# Mutations at the interface between an antibody Fv and TusA

A loop cysteine, flanked by a phenylalanine and a proline, is the most distinctive residue of this site on the sulfurtransferase TusA. Beside the loop, helices present a hydrophobic surface bordered by charged side chains. All structures and binding effects described here are predicted by computation, and none has been measured in a laboratory.

Target sequence: MLSPVTIAKEIDARGSFCPGPLMELIRTVRSAAVGDVIAVLSSDPGSVKDIPAWVAKANHELVALEDVGGDAKRFIVRKTH

Starting antibody Fv: VH: QVQLQESGPGLVAPSQSLSITCTVSGFSEIFLQANWVRQPPGKGLEWLGMIGFGGSTLYNSALKSRLSISKDNSKSQVFLKMNSLHTDDTARYYCARFAPGMKFYWGQGTTLTVSS VL: DIVLTQSPASLSASVGETVTITCRASGNIKKLLAWYQQKQGKSPQLLVYSADYLADGVPSRFSGSGSGTQYSLKINSLQPEDFGSYYCQHFGKKSYTFGGGTKLEIK

Predicted starting complex, target first:
Amino acid sequence: MLSPVTIAKEIDARGSFCPGPLMELIRTVRSAAVGDVIAVLSSDPGSVKDIPAWVAKANHELVALEDVGGDAKRFIVRKTH
Amino acid sequence: QVQLQESGPGLVAPSQSLSITCTVSGFSEIFLQANWVRQPPGKGLEWLGMIGFGGSTLYNSALKSRLSISKDNSKSQVFLKMNSLHTDDTARYYCARFAPGMKFYWGQGTTLTVSS
Amino acid sequence: DIVLTQSPASLSASVGETVTITCRASGNIKKLLAWYQQKQGKSPQLLVYSADYLADGVPSRFSGSGSGTQYSLKINSLQPEDFGSYYCQHFGKKSYTFGGGTKLEIK
Repeated sequence: MLSPVTIAKEIDARGSFCPGPLMELIRTVRSAAVGDVIAVLSSDPGSVKDIPAWVAKANHELVALEDVGGDAKRFIVRKTH
Repeated sequence: QVQLQESGPGLVAPSQSLSITCTVSGFSEIFLQANWVRQPPGKGLEWLGMIGFGGSTLYNSALKSRLSISKDNSKSQVFLKMNSLHTDDTARYYCARFAPGMKFYWGQGTTLTVSS
Repeated sequence: DIVLTQSPASLSASVGETVTITCRASGNIKKLLAWYQQKQGKSPQLLVYSADYLADGVPSRFSGSGSGTQYSLKINSLQPEDFGSYYCQHFGKKSYTFGGGTKLEIK
């Protein structure tokens, strides 16, 4: 149904190749306030490993990973610091 | 551990074609991705193109009429082909790939000399 | 296509000095930029990604900065192992263009 999480910003990185979608997420997280939830859309299969790996390394929170059609996925990340 | 090794002809005459193979090992995914980069002697890096996990390609627009990048996932190989070679194509040719968490692996490169 | 112009093309400096290398883009690249170090006879190594994040294992004397069309790599307190060539790279939707490079030499 509807997500209870409010998305502060969603970035459409579909059509970009690795590492492009991750770099868009990083750029957006950098400009966000602590506590903000950011979403990124990617159609690159490599993002399934690339984005979670960076989120863990940077000590942020991967809130969800959703299929959104057209072989694309939405990565939902919370800035924790 | 991911390793990349380029192999190519070494010396080619002008107007001929180049074919370089990048063999990837330590790769955990079934599908390959790679970038091709060249460096003429004493000069800077030039991005040639890439092939993504899904098989789509991007090319340096100045060179794309002469370039073809392909792969064979079952052999863990990525291929660079370049037609109509010119002496200015003399360079060290690298393959490289991104890995999760912003890691970037490079082969040692293979030298191509274009000379009659 | 985005063009990256690095300056200076070459630079001489002594161990212990601080140097800054710049990369100017022909359009807004939104911090989608990395910096590489290449030592003589070796493959390039990633130093900085997303304009200002250090790659794993990179000493903290390296730092990146910038936004829009203007980006910099700063090296504090140069060490002997820092001499070599430095490249910026943009990750665009259609191309992953490199800058022309900066050669950092011992004075």

Numbering is sequential along each chain and follows no antibody scheme. Binder residues are marked heavy or light, and all others belong to TusA. Each variant is made from and compared with the parent sequence, the best design up to that point.

## The heavy-chain loops

Lysine in place of heavy Leu58, in CDR-H2, gives a poorer predicted binder. Leucine rests against Phe17, and lysine keeps that contact while adding a hydrogen bond to the Gly15 backbone. The new bond may not repay the cost of putting a charge beside an aromatic ring.

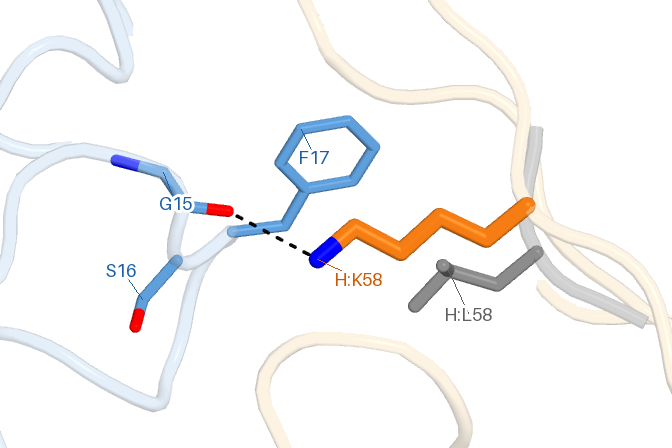
Lysine in place of heavy Leu58 near Gly15 and Phe17, with the old side chain gray, the new one orange and target residues blue. These views use one predicted model apiece and draw its polar contacts as dashes; the discussion ignores those that don't recur across predictions.

With asparagine in place of heavy Gly101, in CDR-H3, the variant underperforms in silico. The glycine backbone hydrogen-bonds to Asp50 and Lys57, whereas asparagine only grazes them, and light Tyr49 and light Tyr53 lose hold of Trp54. This polar side chain seems to disturb the loop without offering a useful contact of its own.

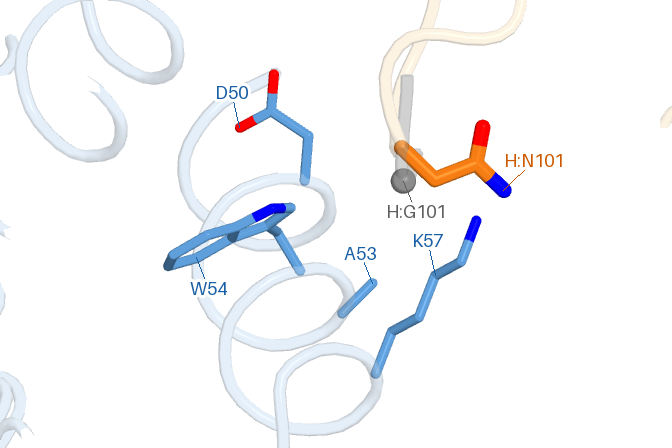
Asparagine in place of heavy Gly101, with Asp50, Trp54 and Lys57.

Tryptophan in place of heavy Ser56, in CDR-H2, makes the variant far less likely to bind, by the model. Both residues lie against Phe17, so the contacts do not explain the large loss. The indole may simply be too bulky here.

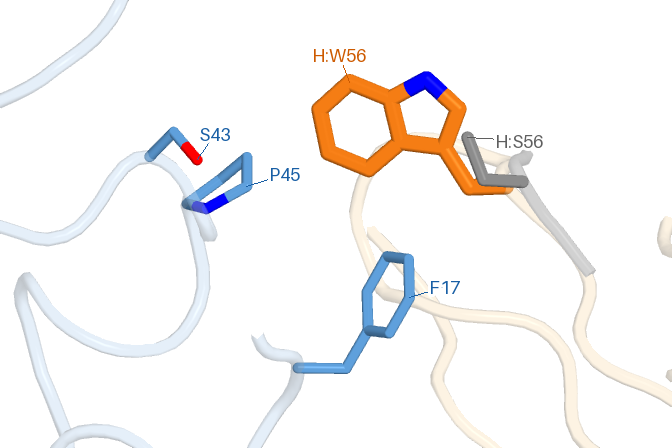
Tryptophan in place of heavy Ser56, with Phe17, Ser43 and Pro45.

## The cysteine loop and its neighboring helices

Glutamate in place of light Asp52 (CDR-L2), together with aspartate in place of light Tyr96 (CDR-L3), yields a poorer predicted binder. In the parent sequence, light Asp52 forms a salt bridge with Arg30, while light Tyr96 covers Pro19 and hydrogen-bonds to the backbone of Phe17 and Cys18. Neither replacement holds a stable contact, and the antibody sits differently on the target. Either mutation could be responsible.

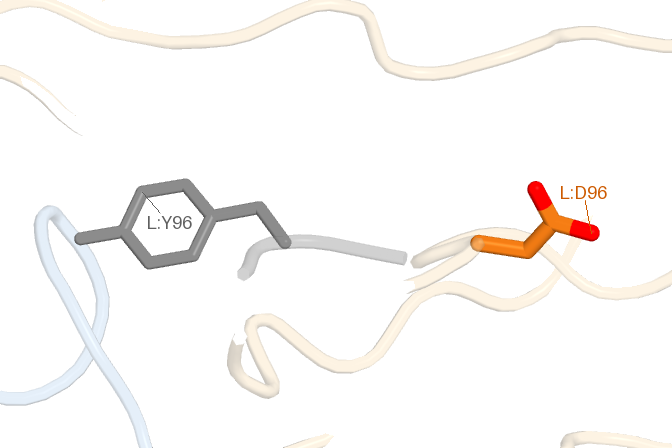
Aspartate in place of light Tyr96, with the old binder laid onto the new pose and no target residue near enough to draw.

A variant with tyrosine in place of heavy Phe53 (CDR-H2) and valine in place of light Tyr53 (CDR-L2) underperforms in silico. The new tyrosine keeps Cys18 and Gly46 but loses Pro45. Valine meets Arg30 instead of Ile26 and Trp54, and light Tyr49 also parts from Trp54. Reduced cover of these hydrophobic residues may contribute, though the two mutations cannot be judged separately.

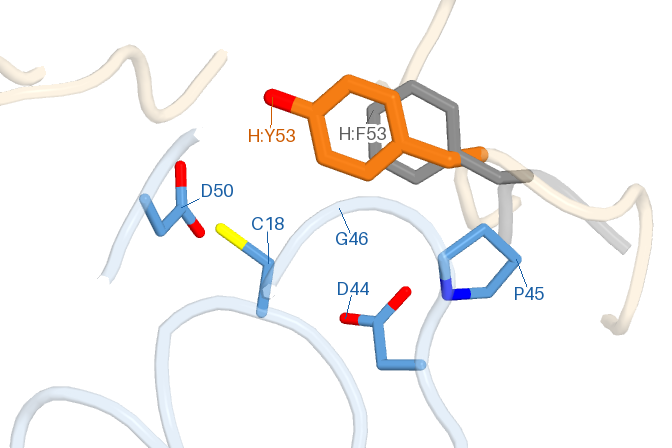
Tyrosine in place of heavy Phe53, with Cys18, Pro45 and Gly46.

Combining aspartate in place of heavy Gly101 with leucine in place of light Phe91 (CDR-L3) produces a far poorer predicted binder. The original residues bond to Asp50 and Lys57 and cover Pro19 and Met23, respectively. The variant cannot be placed reliably on the target, so repulsion from Asp50 and the loss of aromatic packing are only possible explanations.

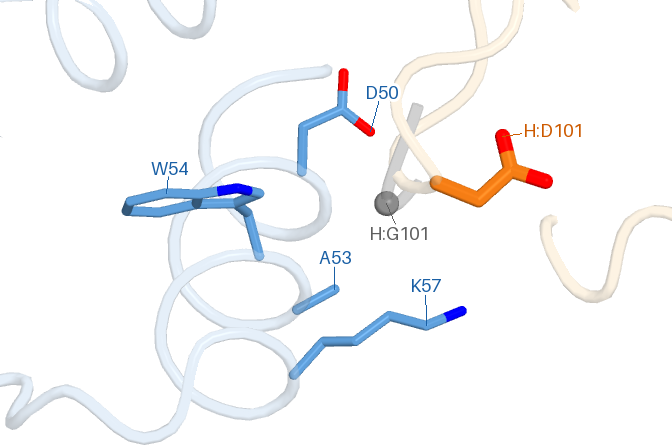
Aspartate in place of heavy Gly101, with Asp50, Trp54 and Lys57.

## Around the Trp54 helix

Tryptophan in place of light Tyr49, a framework residue, leaves the variant about as likely to bind, by the model. Tyrosine touches Ile26 and Trp54 and hydrogen-bonds to the latter, while tryptophan lies against Met23 and Ile26. Heavy Gly101 also loses its backbone bonds. The new hydrophobic contact may roughly offset these losses, and the mutation is not kept.

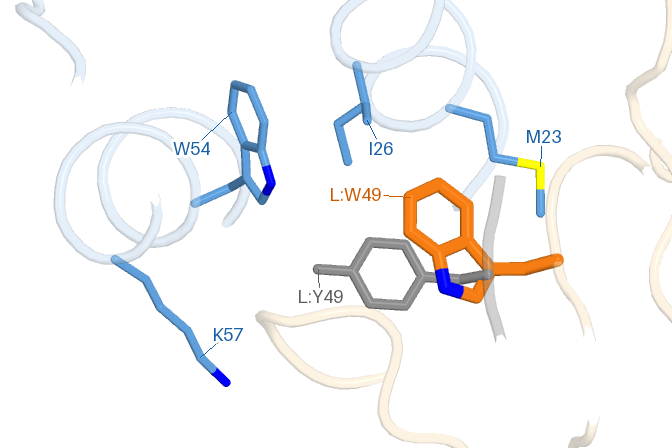
Tryptophan in place of light Tyr49, with Met23, Ile26 and Trp54.

With phenylalanine in place of heavy Leu58 and asparagine in place of heavy Pro100 (CDR-H3), the variant underperforms in silico. Phenylalanine meets Phe17 as leucine does. Asparagine exchanges proline's contact with Lys49 for a backbone hydrogen bond to Asp50, while heavy Gly101 loses its bond to Lys57. The contacts do not single out a cause.

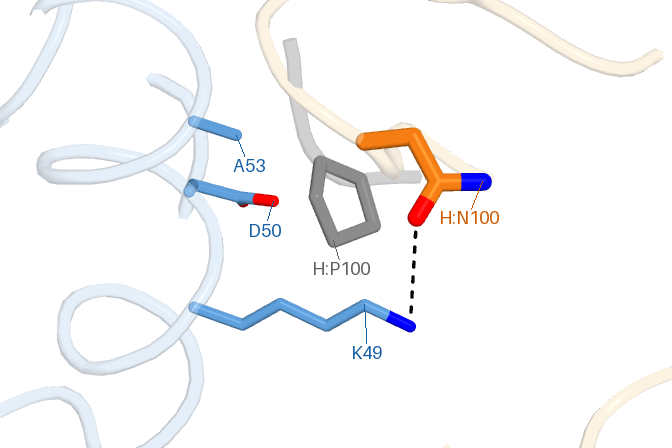
Asparagine in place of heavy Pro100, with Lys49, Asp50 and Ala53.

Isoleucine in place of light Asp56, in CDR-L2, makes binding less likely, by the model. Aspartate forms a salt bridge with Lys57, which isoleucine scarcely reaches, and the bond from heavy Gly101 to that lysine disappears too. This single mutation suggests that Lys57 is well served by an acidic partner.

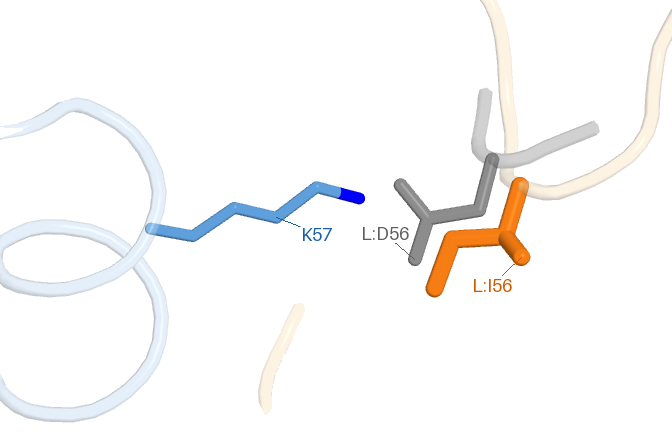
Isoleucine in place of light Asp56, with Lys57.

Glutamate in place of heavy Phe53, paired with asparagine in place of light Asp52, gives a poorer predicted binder. The ring's packing against Cys18, Pro45 and Gly46 dwindles to a marginal touch, and heavy Met50 leaves Phe17. Asparagine stays beside Arg30 but cannot form the salt bridge. Lost nonpolar contact and lost charge pairing are both plausible costs.

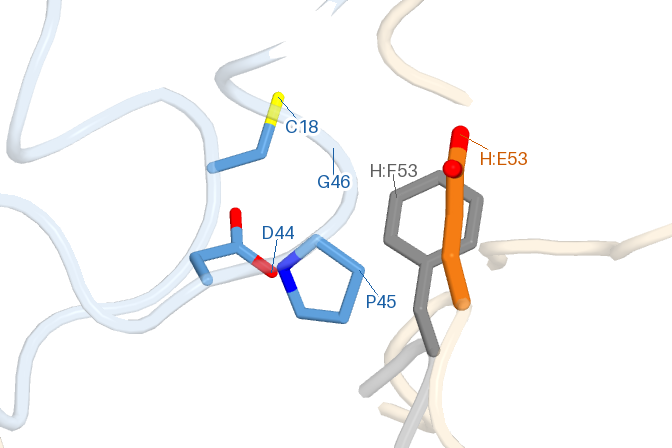
Glutamate in place of heavy Phe53, with Cys18, Asp44, Pro45 and Gly46.

With threonine in place of heavy Pro100 and leucine in place of heavy Gly101, the variant outperforms the parent sequence in silico. Threonine gives up proline's contact with Lys49 and takes over the backbone bond to Asp50. Leucine lacks glycine's hydrogen bonds but settles against Ala53 and Trp54, as light Tyr49 withdraws from Trp54.

A nonpolar side chain plausibly suits this patch better than the asparagine or aspartate tried there, although leucine is not tested without threonine. The gain comes despite heavy Lys103 now lying near the similarly charged Lys57. Both mutations enter the parent sequence.

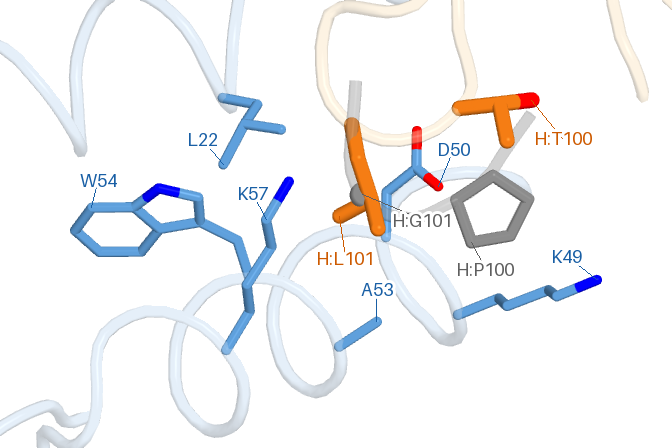
Threonine in place of heavy Pro100 and leucine in place of heavy Gly101, with Asp50, Ala53, Trp54 and Lys57.

## The arginine edge

A variant carrying aspartate in place of light Lys31 (CDR-L1) and phenylalanine in place of light Tyr53 is a better predicted binder. Lysine holds a positive charge next to Arg27, whereas aspartate forms a salt bridge with it. Phenylalanine retains the tyrosine's current contacts with Ile26 and Arg30 and adds Arg27, while heavy Met102 gains Ile26. Relief of repulsion and broader packing may both help, and the pair is carried forward.

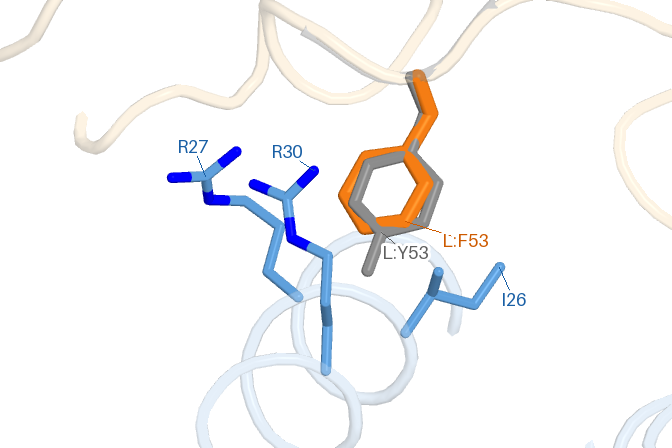
Phenylalanine in place of light Tyr53, with Ile26, Arg27 and Arg30.

## The surfaces at Pro19 and Pro45

Methionine in place of heavy Phe53, with glutamine in place of heavy Phe98 (CDR-H3), makes the variant less likely to bind, by the model. Methionine keeps Gly46 but trades Cys18 for Pro45, and glutamine still touches Pro19. Hydrogen bonds from heavy Gln33 to Cys18 and from heavy Thr100 to Asp50 are lost, as is the contact of heavy Leu101 with Trp54. One or both rings may help position these neighbors.

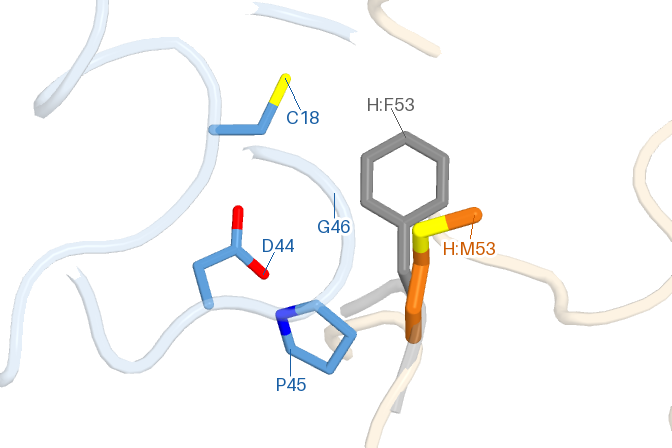
Methionine in place of heavy Phe53, with Cys18, Pro45 and Gly46.

Isoleucine in place of heavy Met102, in CDR-H3, performs about the same in silico. Methionine spans Pro19, Leu22, Met23 and Ile26, while isoleucine reaches only Leu22. A new backbone bond from heavy Leu101 to Asp50 may compensate. The parent sequence keeps methionine.

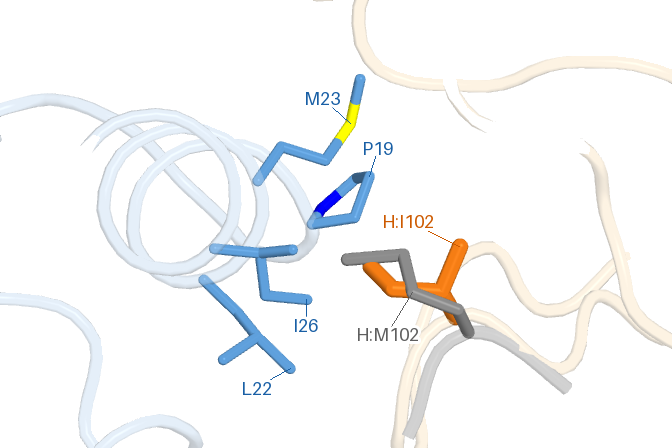
Isoleucine in place of heavy Met102, with Pro19, Leu22, Met23 and Ile26.

Proline in place of heavy Gly54, in CDR-H2, gives a poorer predicted binder. It presses against Pro45, which glycine only brushes, so lost contact is not the explanation. The loop may need a backbone shape that glycine adopts more easily.

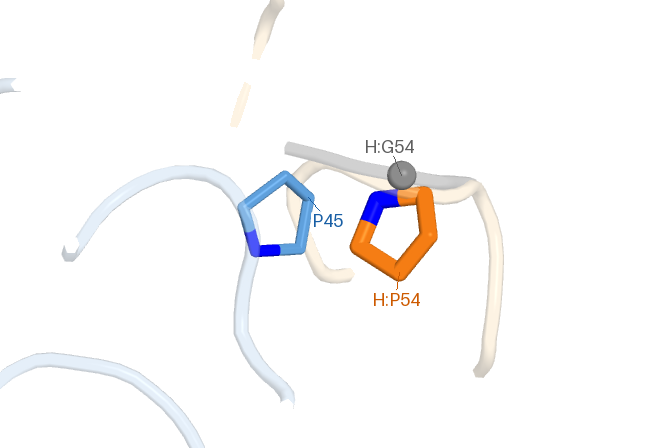
Proline in place of heavy Gly54, with Pro45.

With phenylalanine in place of both heavy Gly54 and heavy Met102, the variant underperforms in silico. Heavy Phe54 gains contact with Pro45. Heavy Phe102 keeps Leu22, Met23 and Ile26, but both it and heavy Phe98 lose Pro19. Reduced cover of Pro19, removal of the glycine, or both could account for the result.

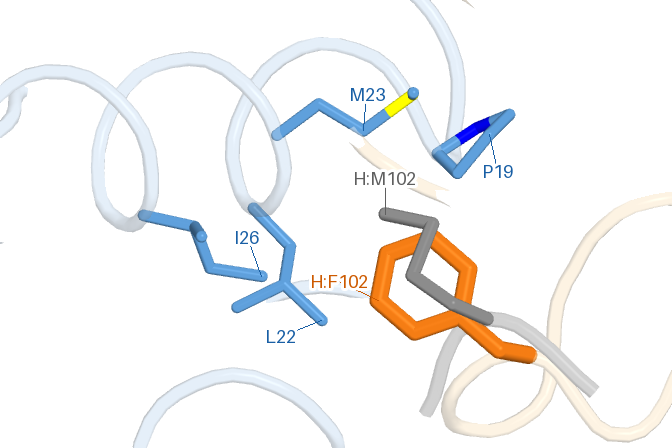
Phenylalanine in place of heavy Met102, with Pro19, Leu22, Met23 and Ile26.

## The light chain at Met23 and Arg27

Glycine in place of light Ser50 (CDR-L2), alongside tyrosine in place of light Phe91, makes binding less likely, by the model. Serine hydrogen-bonds to the Met23 backbone and, through its own backbone, to Arg27, while glycine only skims Met23. Tyrosine preserves the ring contacts with Pro19 and Met23. The missing serine bonds are the visible loss, but a cost from the added hydroxyl cannot be excluded.

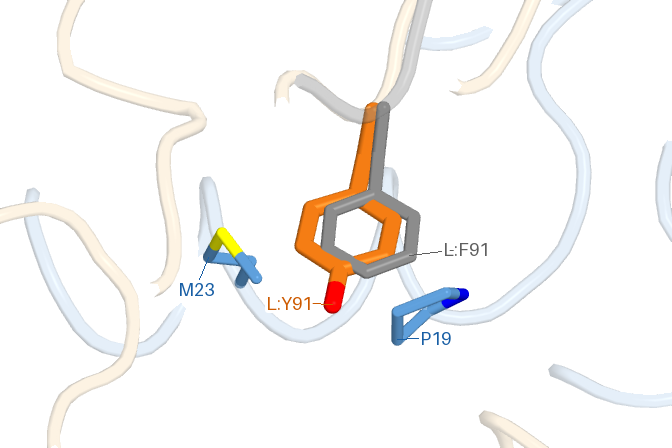
Tyrosine in place of light Phe91, with Pro19 and Met23.

Histidine in place of light Asp31 gives a better predicted binder. It stays against Arg27 and replaces the salt bridge with a hydrogen bond. Nearby, light Ser50 gains packing against Met23 and light Leu32 loses Glu24. A negative charge is evidently not required here, and what matters may be a polar partner that does not repel the arginine. Histidine is retained.

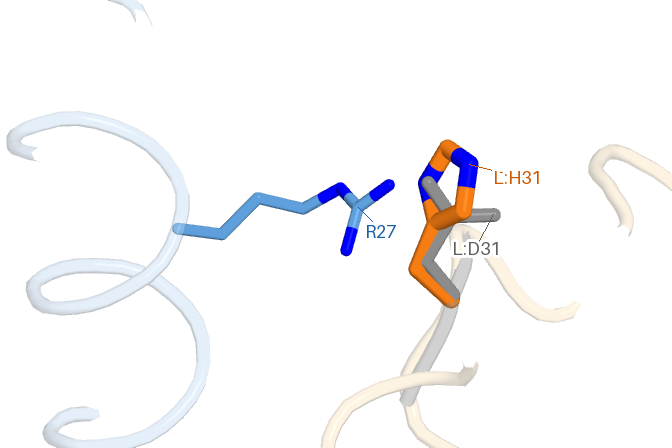
Histidine in place of light Asp31, with Arg27.

## The whole interface

The histidine variant is the best design overall and a far better predicted binder than the starting Fv, with a confidently modelled interface. It differs from the start by heavy Thr100, heavy Leu101, light His31 and light Phe53.

Final design: VH: QVQLQESGPGLVAPSQSLSITCTVSGFSEIFLQANWVRQPPGKGLEWLGMIGFGGSTLYNSALKSRLSISKDNSKSQVFLKMNSLHTDDTARYYCARFATLMKFYWGQGTTLTVSS VL: DIVLTQSPASLSASVGETVTITCRASGNIKHLLAWYQQKQGKSPQLLVYSADFLADGVPSRFSGSGSGTQYSLKINSLQPEDFGSYYCQHFGKKSYTFGGGTKLEIK

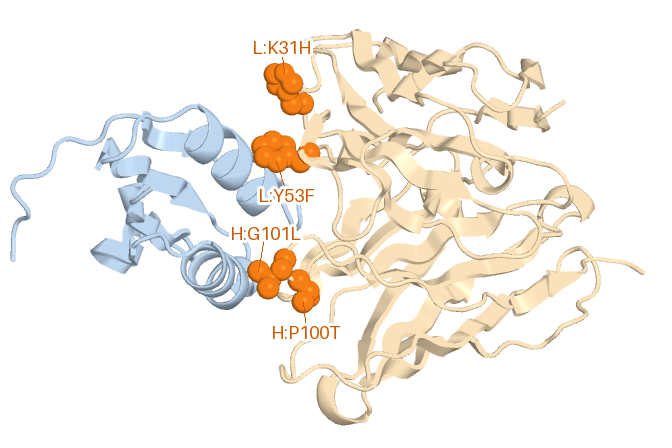
The final complex, with TusA pale blue, the binder pale orange and side chains that differ from the start as orange spheres.

At the cysteine loop, the predictions favor nonpolar cover combined with hydrogen bonds to the target backbone. Heavy Met50, heavy Leu58 and the small heavy Ser56 surround Phe17, heavy Phe53 meets Cys18, and heavy Phe98 and light Phe91 cover Pro19. Light Tyr96 and heavy Gln33 supply hydrogen bonds. The evidence for keeping the aromatic residues comes only from paired mutations.

On the helices, the predictions favor heavy Thr100 together with hydrophobic heavy Leu101 at Asp50, Ala53 and Trp54, and either methionine or isoleucine at heavy position 102. The basic rim suits acidic light Asp52 and light Asp56, polar light His31 and light Ser50, and aromatic light Phe53.

The predictions disfavor great bulk at heavy position 56, lysine at heavy position 58, asparagine or aspartate at heavy position 101, replacement of heavy Gly54, and removal of the acid facing Lys57. An added contact does not by itself make a better predicted binder, so each must be weighed against what the neighboring residues lose.